A minibinder for an aldo/keto reductase from Parablautia intestinalis

The starting design was a 69-residue minibinder that lay against its target with a helix and a strand. The target was an aldo/keto reductase from Parablautia intestinalis, possibly a single domain of it. All structures and binding outcomes here were computed, and none was measured.

Target sequence: METSLERLGLDYIDLMILHHSAPGSDVSAYQAMEQALTEGKLRSIGLSNYYTPDDFDRLVGETTITPALLQNETHPYHQSTEMKEHLRQYGTVLES

Starting design: SAWEAFKRRARRRARELRDFLKRNIPKILGDDNVEVDIELEVHIEGGEGDPNPRVRVVPPDVRIRPKPQ

Co-folded model of the target and the binder:
Amino acid sequence: METSLERLGLDYIDLMILHHSAPGSDVSAYQAMEQALTEGKLRSIGLSNYYTPDDFDRLVGETTITPALLQNETHPYHQSTEMKEHLRQYGTVLES
Amino acid sequence: SAWEAFKRRARRRARELRDFLKRNIPKILGDDNVEVDIELEVHIEGGEGDPNPRVRVVPPDVRIRPKPQ
Repeated sequence: METSLERLGLDYIDLMILHHSAPGSDVSAYQAMEQALTEGKLRSIGLSNYYTPDDFDRLVGETTITPALLQNETHPYHQSTEMKEHLRQYGTVLES
Repeated sequence: SAWEAFKRRARRRARELRDFLKRNIPKILGDDNVEVDIELEVHIEGGEGDPNPRVRVVPPDVRIRPKPQ
């Protein structure tokens, strides 16, 4: 007997997060994740540990699908306010 | 139990996704002489009895290396 949970777990993963900025490898990894999303293997893509607007913009400028989520570790300084404002143009949600 | 079966399927889907990425990153780079090292962490939000648990997958690292001879 199949349940709704079993059916939902068969076809896709809800969110895949690229763990951190990695110039030289992060763009190709993200692009492969974009292919997985197009094929229905993923529902959404996120990033974590991208701490500057320039680094975020570098990745997004070389890819197609805007990340739904950026998850950064909280720092004792007010860096998250600046990044939250920067992300508004993309619609990306910042989490800590 | 149905919950344990769900967790097993989620981990299986994560492994399939890892293998998909390992196959497709060299194609995207246009370089079939590289290996891709990925290890995924599977995180399930919600718990037993949740009608809408969510599955997140986080690669700890993606490393691209030349293939060994």

The binder's second strand paired with the target strand around L15 to I17. Its first helix laid L17, F20, L21, I25 and I28 against target I13, M16 and the helix running from S28 to E39, while its R9 and R13 reached target L10. Each variant was compared with the template, the best design up to that point.

1. The first variant changed R to M at position 9 and F to V at position 20, both in the helix, and was predicted to weaken binding greatly. The binder shifted pose. M9 made no steady contact, and V20 sat on target L8, away from the phenylalanine's place on target Q35, A36, E39 and K41. Either mutation could have caused the move.

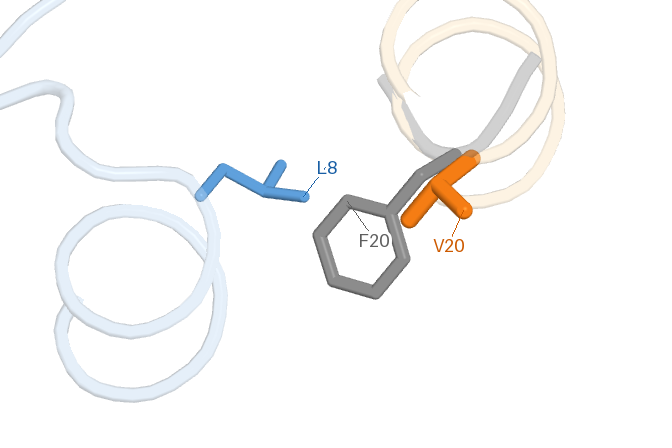
F to V at position 20 near target L8, with the designs superposed, the old side chain gray, the new one orange and target residues blue. Dashes in these pictures mark polar contacts in a single prediction; only those that persist from model to model count as bonds in the text.

2. With R to L at position 9 alone, predicted affinity decreased sharply. The arginine had rested on target L10, whereas the leucine found no lasting partner, and the pose changed. This template seemed sensitive at position 9, though one lost contact hardly explained so large an effect.

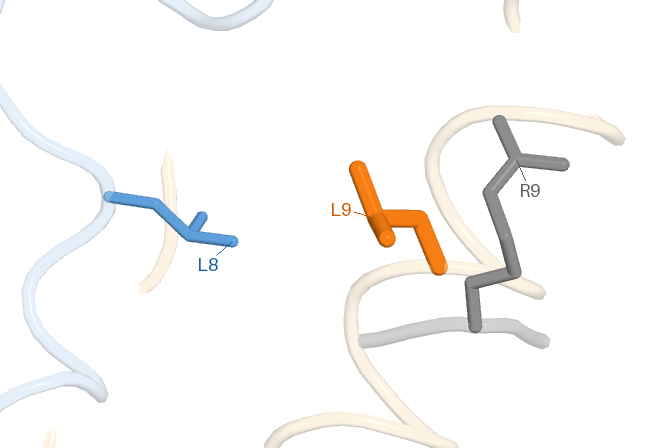
R to L at position 9 near target L8, with the designs superposed.

3. In the pairing strand, R to M at position 56 and V to D at position 58 were predicted to strengthen binding, and this variant became the template. M56 lay on target L15 as the arginine had, perhaps suiting that nonpolar neighbor better. D58 kept contact with target I17 but left H19, and binder P60 and D61 lost hydrogen bonds to target H19 and H20. These contacts did not account for the gain, and neither mutation was tested alone.

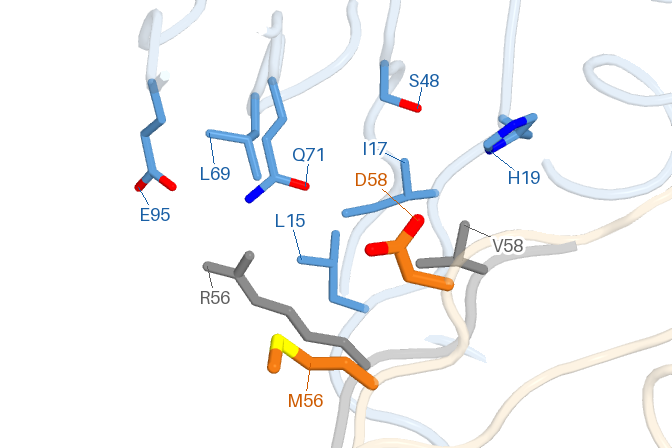
R to M at position 56 and V to D at position 58, with target L15, I17 and H19 among the residues drawn.

4. Changing L to Y at both positions 17 and 21 gave a far poorer predicted binder, with no reliable placement on the target. In the template, L17 had fitted against target I13, M16 and L42, and L21 against target M16, A32 and M33. Two large rings with polar tips were probably too much for this nonpolar patch.

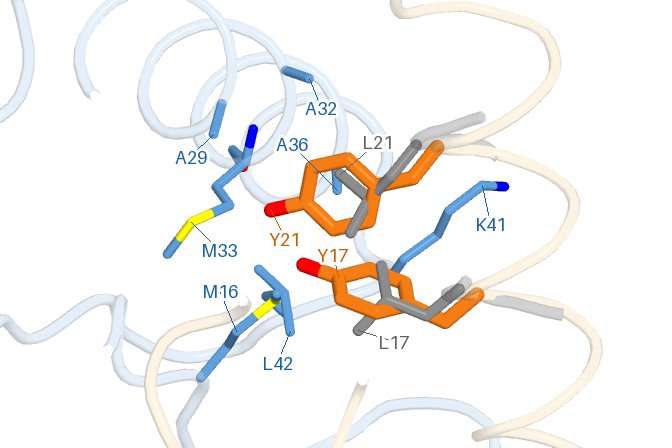
L to Y at positions 17 and 21 on the template's pose, near target M16, A32, M33 and L42.

5. A to P at position 10, with L to V at position 29, was predicted to be strongly deleterious. The binding arrangement became uncertain. A10 had only grazed target L10, and binder L29 had rested on target S28. Proline may have disrupted the helix, although the shorter valine could also have contributed.

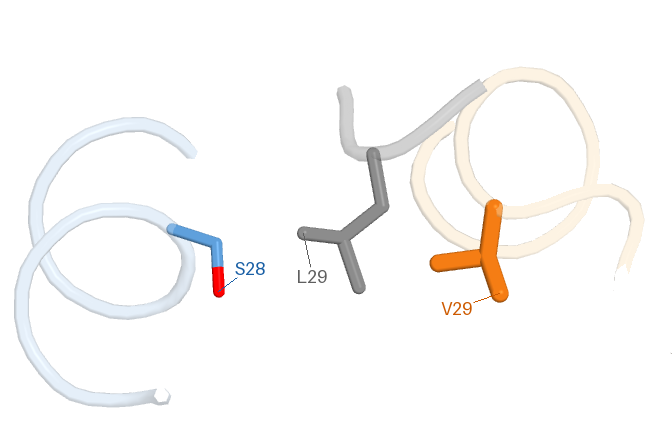
L to V at position 29 on the template's pose, beside target S28.

6. Predicted affinity decreased with I to M at position 25. The methionine still touched target S28 and A29 but lost A32, while binder D61 regained its hydrogen bond to target H20. A compact, branched side chain may have fitted these small helix residues better than a flexible one.

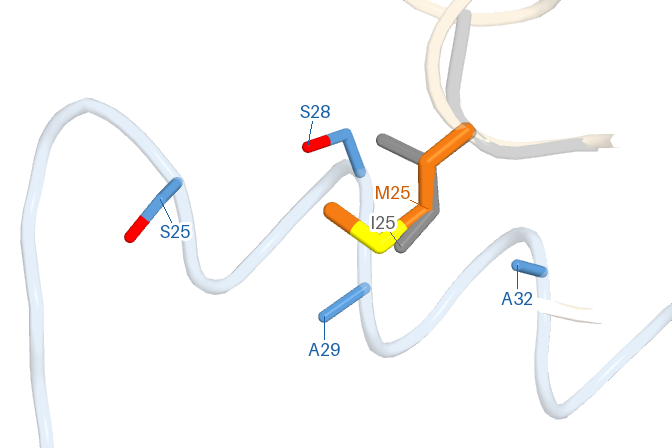
I to M at position 25, with target S25, S28, A29 and A32.

7. The combination of A to Q at position 10 and F to D at position 20 was predicted to destabilize the complex severely. Q10 only brushed target Y12. D20 exchanged the ring's broad packing for a salt bridge with target K41, but it also sat close to target E39, where like charges plausibly repelled. Binder R13 and R54 lost contacts with target I13 and D14 as well.

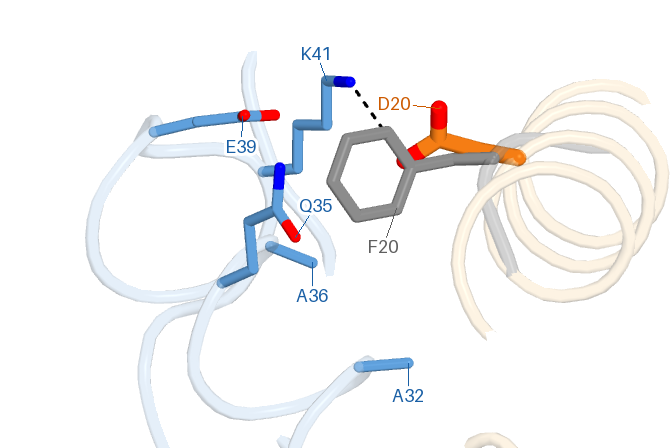
F to D at position 20, with target Q35, A36, E39 and K41.

8. A to E at position 14 and P to G at position 51 were predicted to weaken binding markedly. No dependable pose emerged. A14, in the helix, had been just within reach of target I13, and P51, in a loop, had skimmed target E2 and T3. Such faint contacts explained little, but a charge beside a nonpolar residue or a looser loop might have been responsible.

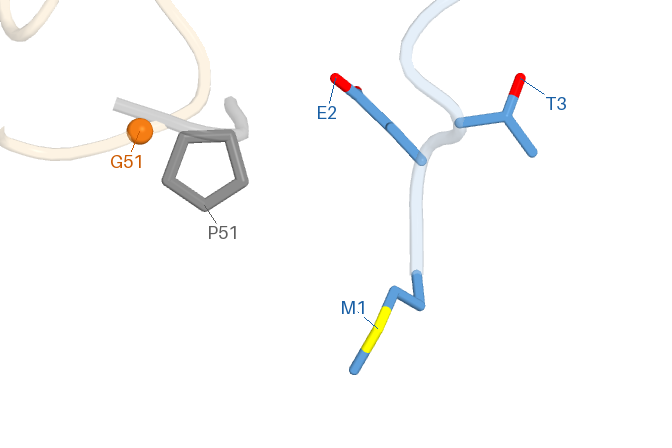
P to G at position 51, near target M1, E2 and T3.

9. The variant carrying L to H at position 17 and F to W at position 20 was a much poorer predicted binder. It could not be placed with confidence. Histidine would have brought a polar ring to target I13, M16 and L42, and tryptophan extra bulk to target A36 and K41. Either might have spoiled the fit.

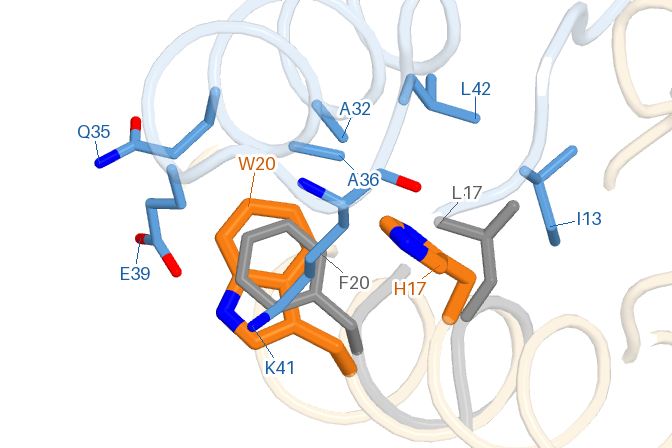
L to H at position 17 and F to W at position 20 on the template's pose, near target I13, A36, K41 and L42.

10. R to M at position 9, this time with R to E at position 54, was predicted to be deleterious. The template's R9 had hydrogen-bonded to the backbone of target L8, and its R54 had lain on target D14. In a changed pose, M9 met target E6 and E54 formed a salt bridge with target R7. A new negative charge beside D14 may have encouraged the shift.

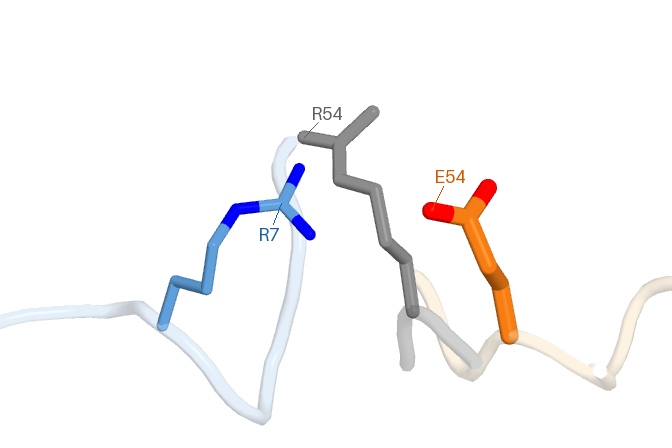
R to E at position 54 beside target R7, with the designs superposed.

11. P to I at position 59 was predicted to stabilize the complex, and the mutation was carried into a new template. The proline had made only glancing contact with target I17 and H19. Isoleucine formed backbone hydrogen bonds with both and packed on target M16. Because proline lacks a backbone NH, replacing it probably let the strand pairing extend. Binder D58 and P60 gained contacts with target H19 and H20, although binder R13 lost its hydrogen bond to target L10 and I25 left target A32.

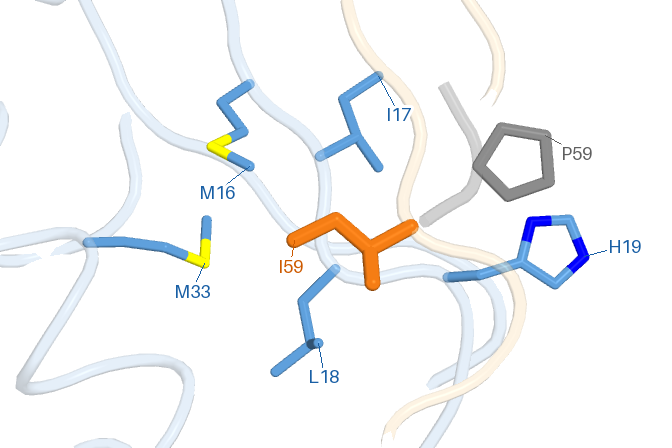
P to I at position 59, with target M16, I17, L18, H19 and M33.

12. In the helix, F to Y at position 6 and F to I at position 20 were predicted to be neutral. Y6 kept target L8 and traded R7 for L5. I20 retained only target K41, while binder R9 and R13 gained hydrogen bonds to the target backbone. The ring at position 20 thus appeared dispensable here, but the template was kept.

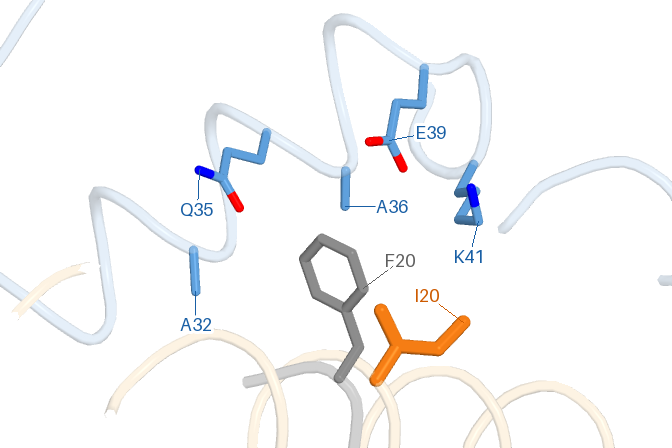
F to I at position 20, with target Q35, A36, E39 and K41.

13. With V to W at position 57 and I to W at position 59, predicted affinity decreased steeply. Both residues kept their backbone pairing. W57 lost target M16, whereas W59 spread over target M16, L18, A29 and M33. Despite that wider reach, two tryptophans may have crowded the space between the binder's strand and helix.

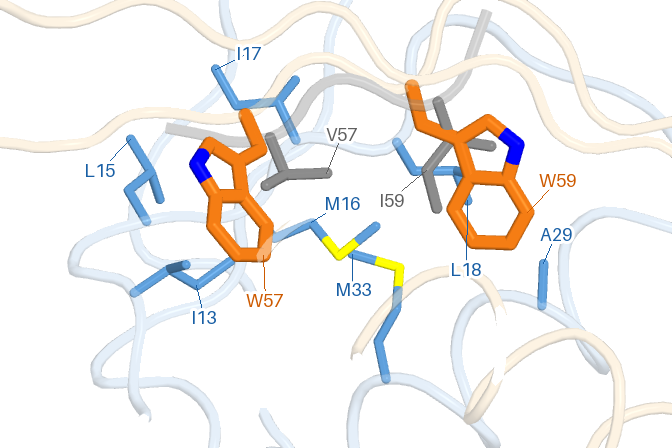
V to W at position 57 and I to W at position 59, near target I13, M16, L18, A29 and M33.

14. I to V at position 28 and M to K at position 56 left predicted affinity essentially unchanged, and neither was adopted. V28 held on to target S28 and Q31 but no longer reached A32 or Q35. K56 lay along target L15 and also touched I17, suggesting that a long aliphatic stem could serve there even with a charged tip.

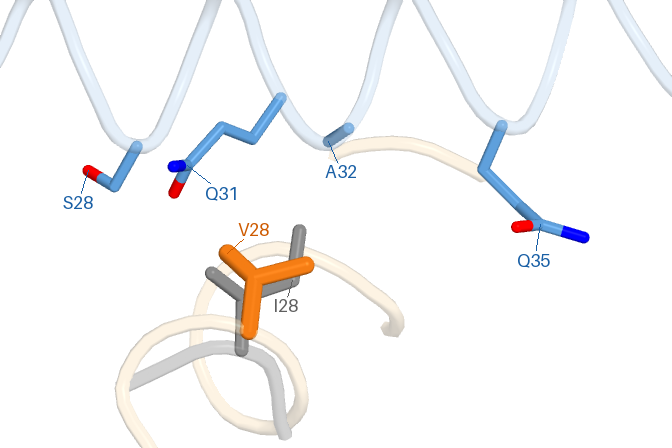
I to V at position 28, with target S28, Q31, A32 and Q35.

15. R to I at position 9 was predicted to be neutral, so the template stood. Packing on target L8 replaced the hydrogen bond to its backbone, and binder R13 and P53 gained hydrogen bonds with target L10 and R7. Arginine was evidently not essential here. The extended strand pairing may have made this template more tolerant than the starting design, though leucine and isoleucine were never compared directly.

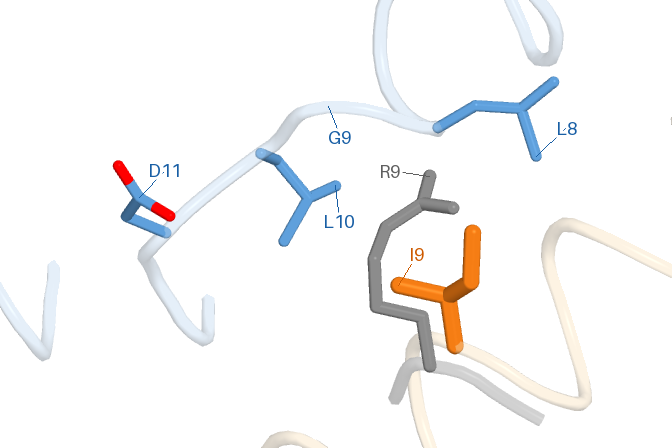
R to I at position 9, with target L8, G9, L10 and D11.

16. G to S at position 47 gave neither a better nor a poorer predicted binder and was not kept. This loop position had no persistent contact with the target before or after, and the small contact shifts elsewhere made no clear difference.

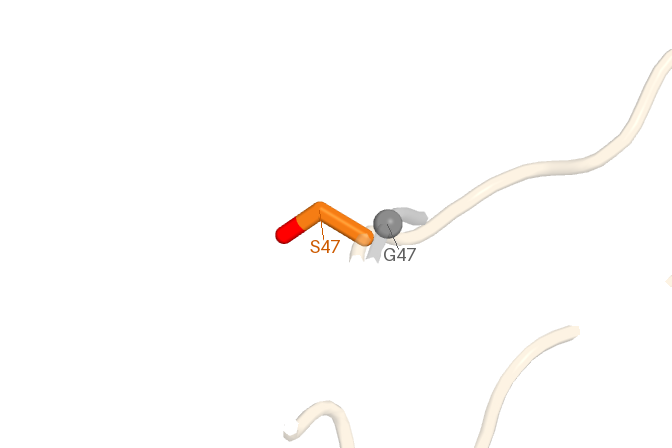
G to S at position 47, with no target residue near enough to draw.

17. Shrinking L to A at position 17 and F to V at position 20 had little effect on predicted affinity, and the template remained. A17 scarcely reached target I13 and M16, and V20 touched only target K41. Binder L21 lost target M16, while binder N24 gained a hydrogen bond to target Q35. These positions seemed to accept smaller nonpolar residues, at least with isoleucine at position 59.

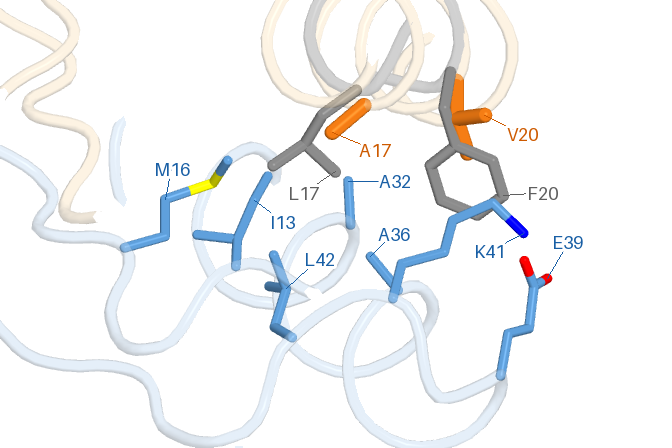
L to A at position 17 and F to V at position 20, near target I13, M16, K41 and L42.

18. N to S at position 24 and I to V at position 59 were together predicted to be neutral and were not adopted. S24, like the asparagine, only skimmed target A32 and Q35. V59 preserved the backbone bonds to target I17 and H19 and packed on M16 and L18, consistent with either branched residue supporting the pairing.

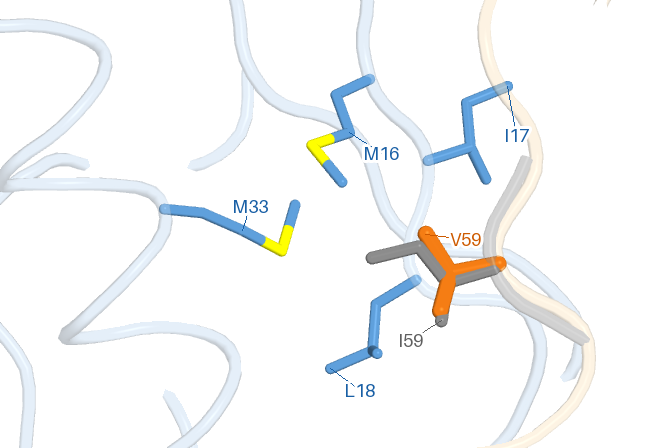
I to V at position 59, with target M16, I17, L18 and M33.

The best design overall was variant 11, carrying R to M at position 56, V to D at position 58 and P to I at position 59. It was a far better predicted binder than the start, with a confidently modelled interface in which D58 hydrogen-bonded to target H19.

Final design: SAWEAFKRRARRRARELRDFLKRNIPKILGDDNVEVDIELEVHIEGGEGDPNPRVMVDIPDVRIRPKPQ

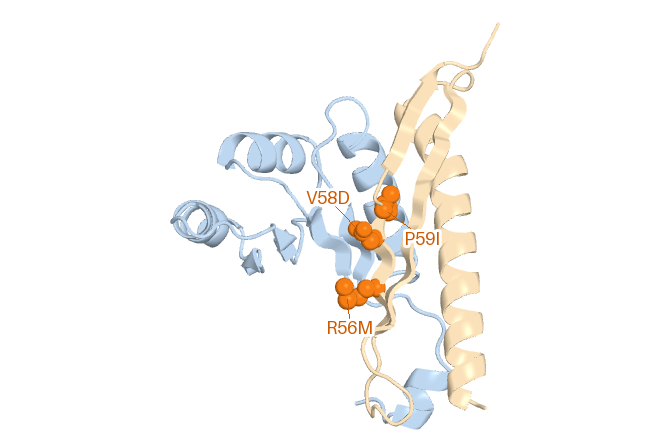
The final complex, with the target pale blue, the binder pale orange and side chains that differ from the start as orange spheres.

For this target, the predictions favored a strand paired along target D14 to H19 through binder positions 55, 57 and 59. Modest branched side chains suited these sites, with isoleucine or valine preferred to proline at 59. Methionine or lysine served at 56, and aspartate accompanied the predicted gain at 58. On the helix, the predictions favored nonpolar residues at 17, 20, 21, 25 and 28, covering target I13, M16 and the adjacent helix. Isoleucine was preferred to methionine at 25, while 17, 20 and 28 could shrink in the best design.

The predictions disfavored variants with larger or more polar rings at 17, 20 and 21, tryptophans at 57 and 59, proline within the helix, or acidic residues facing target I13, D14 or E39. All of those warnings came from paired mutations, so the individual causes remained uncertain.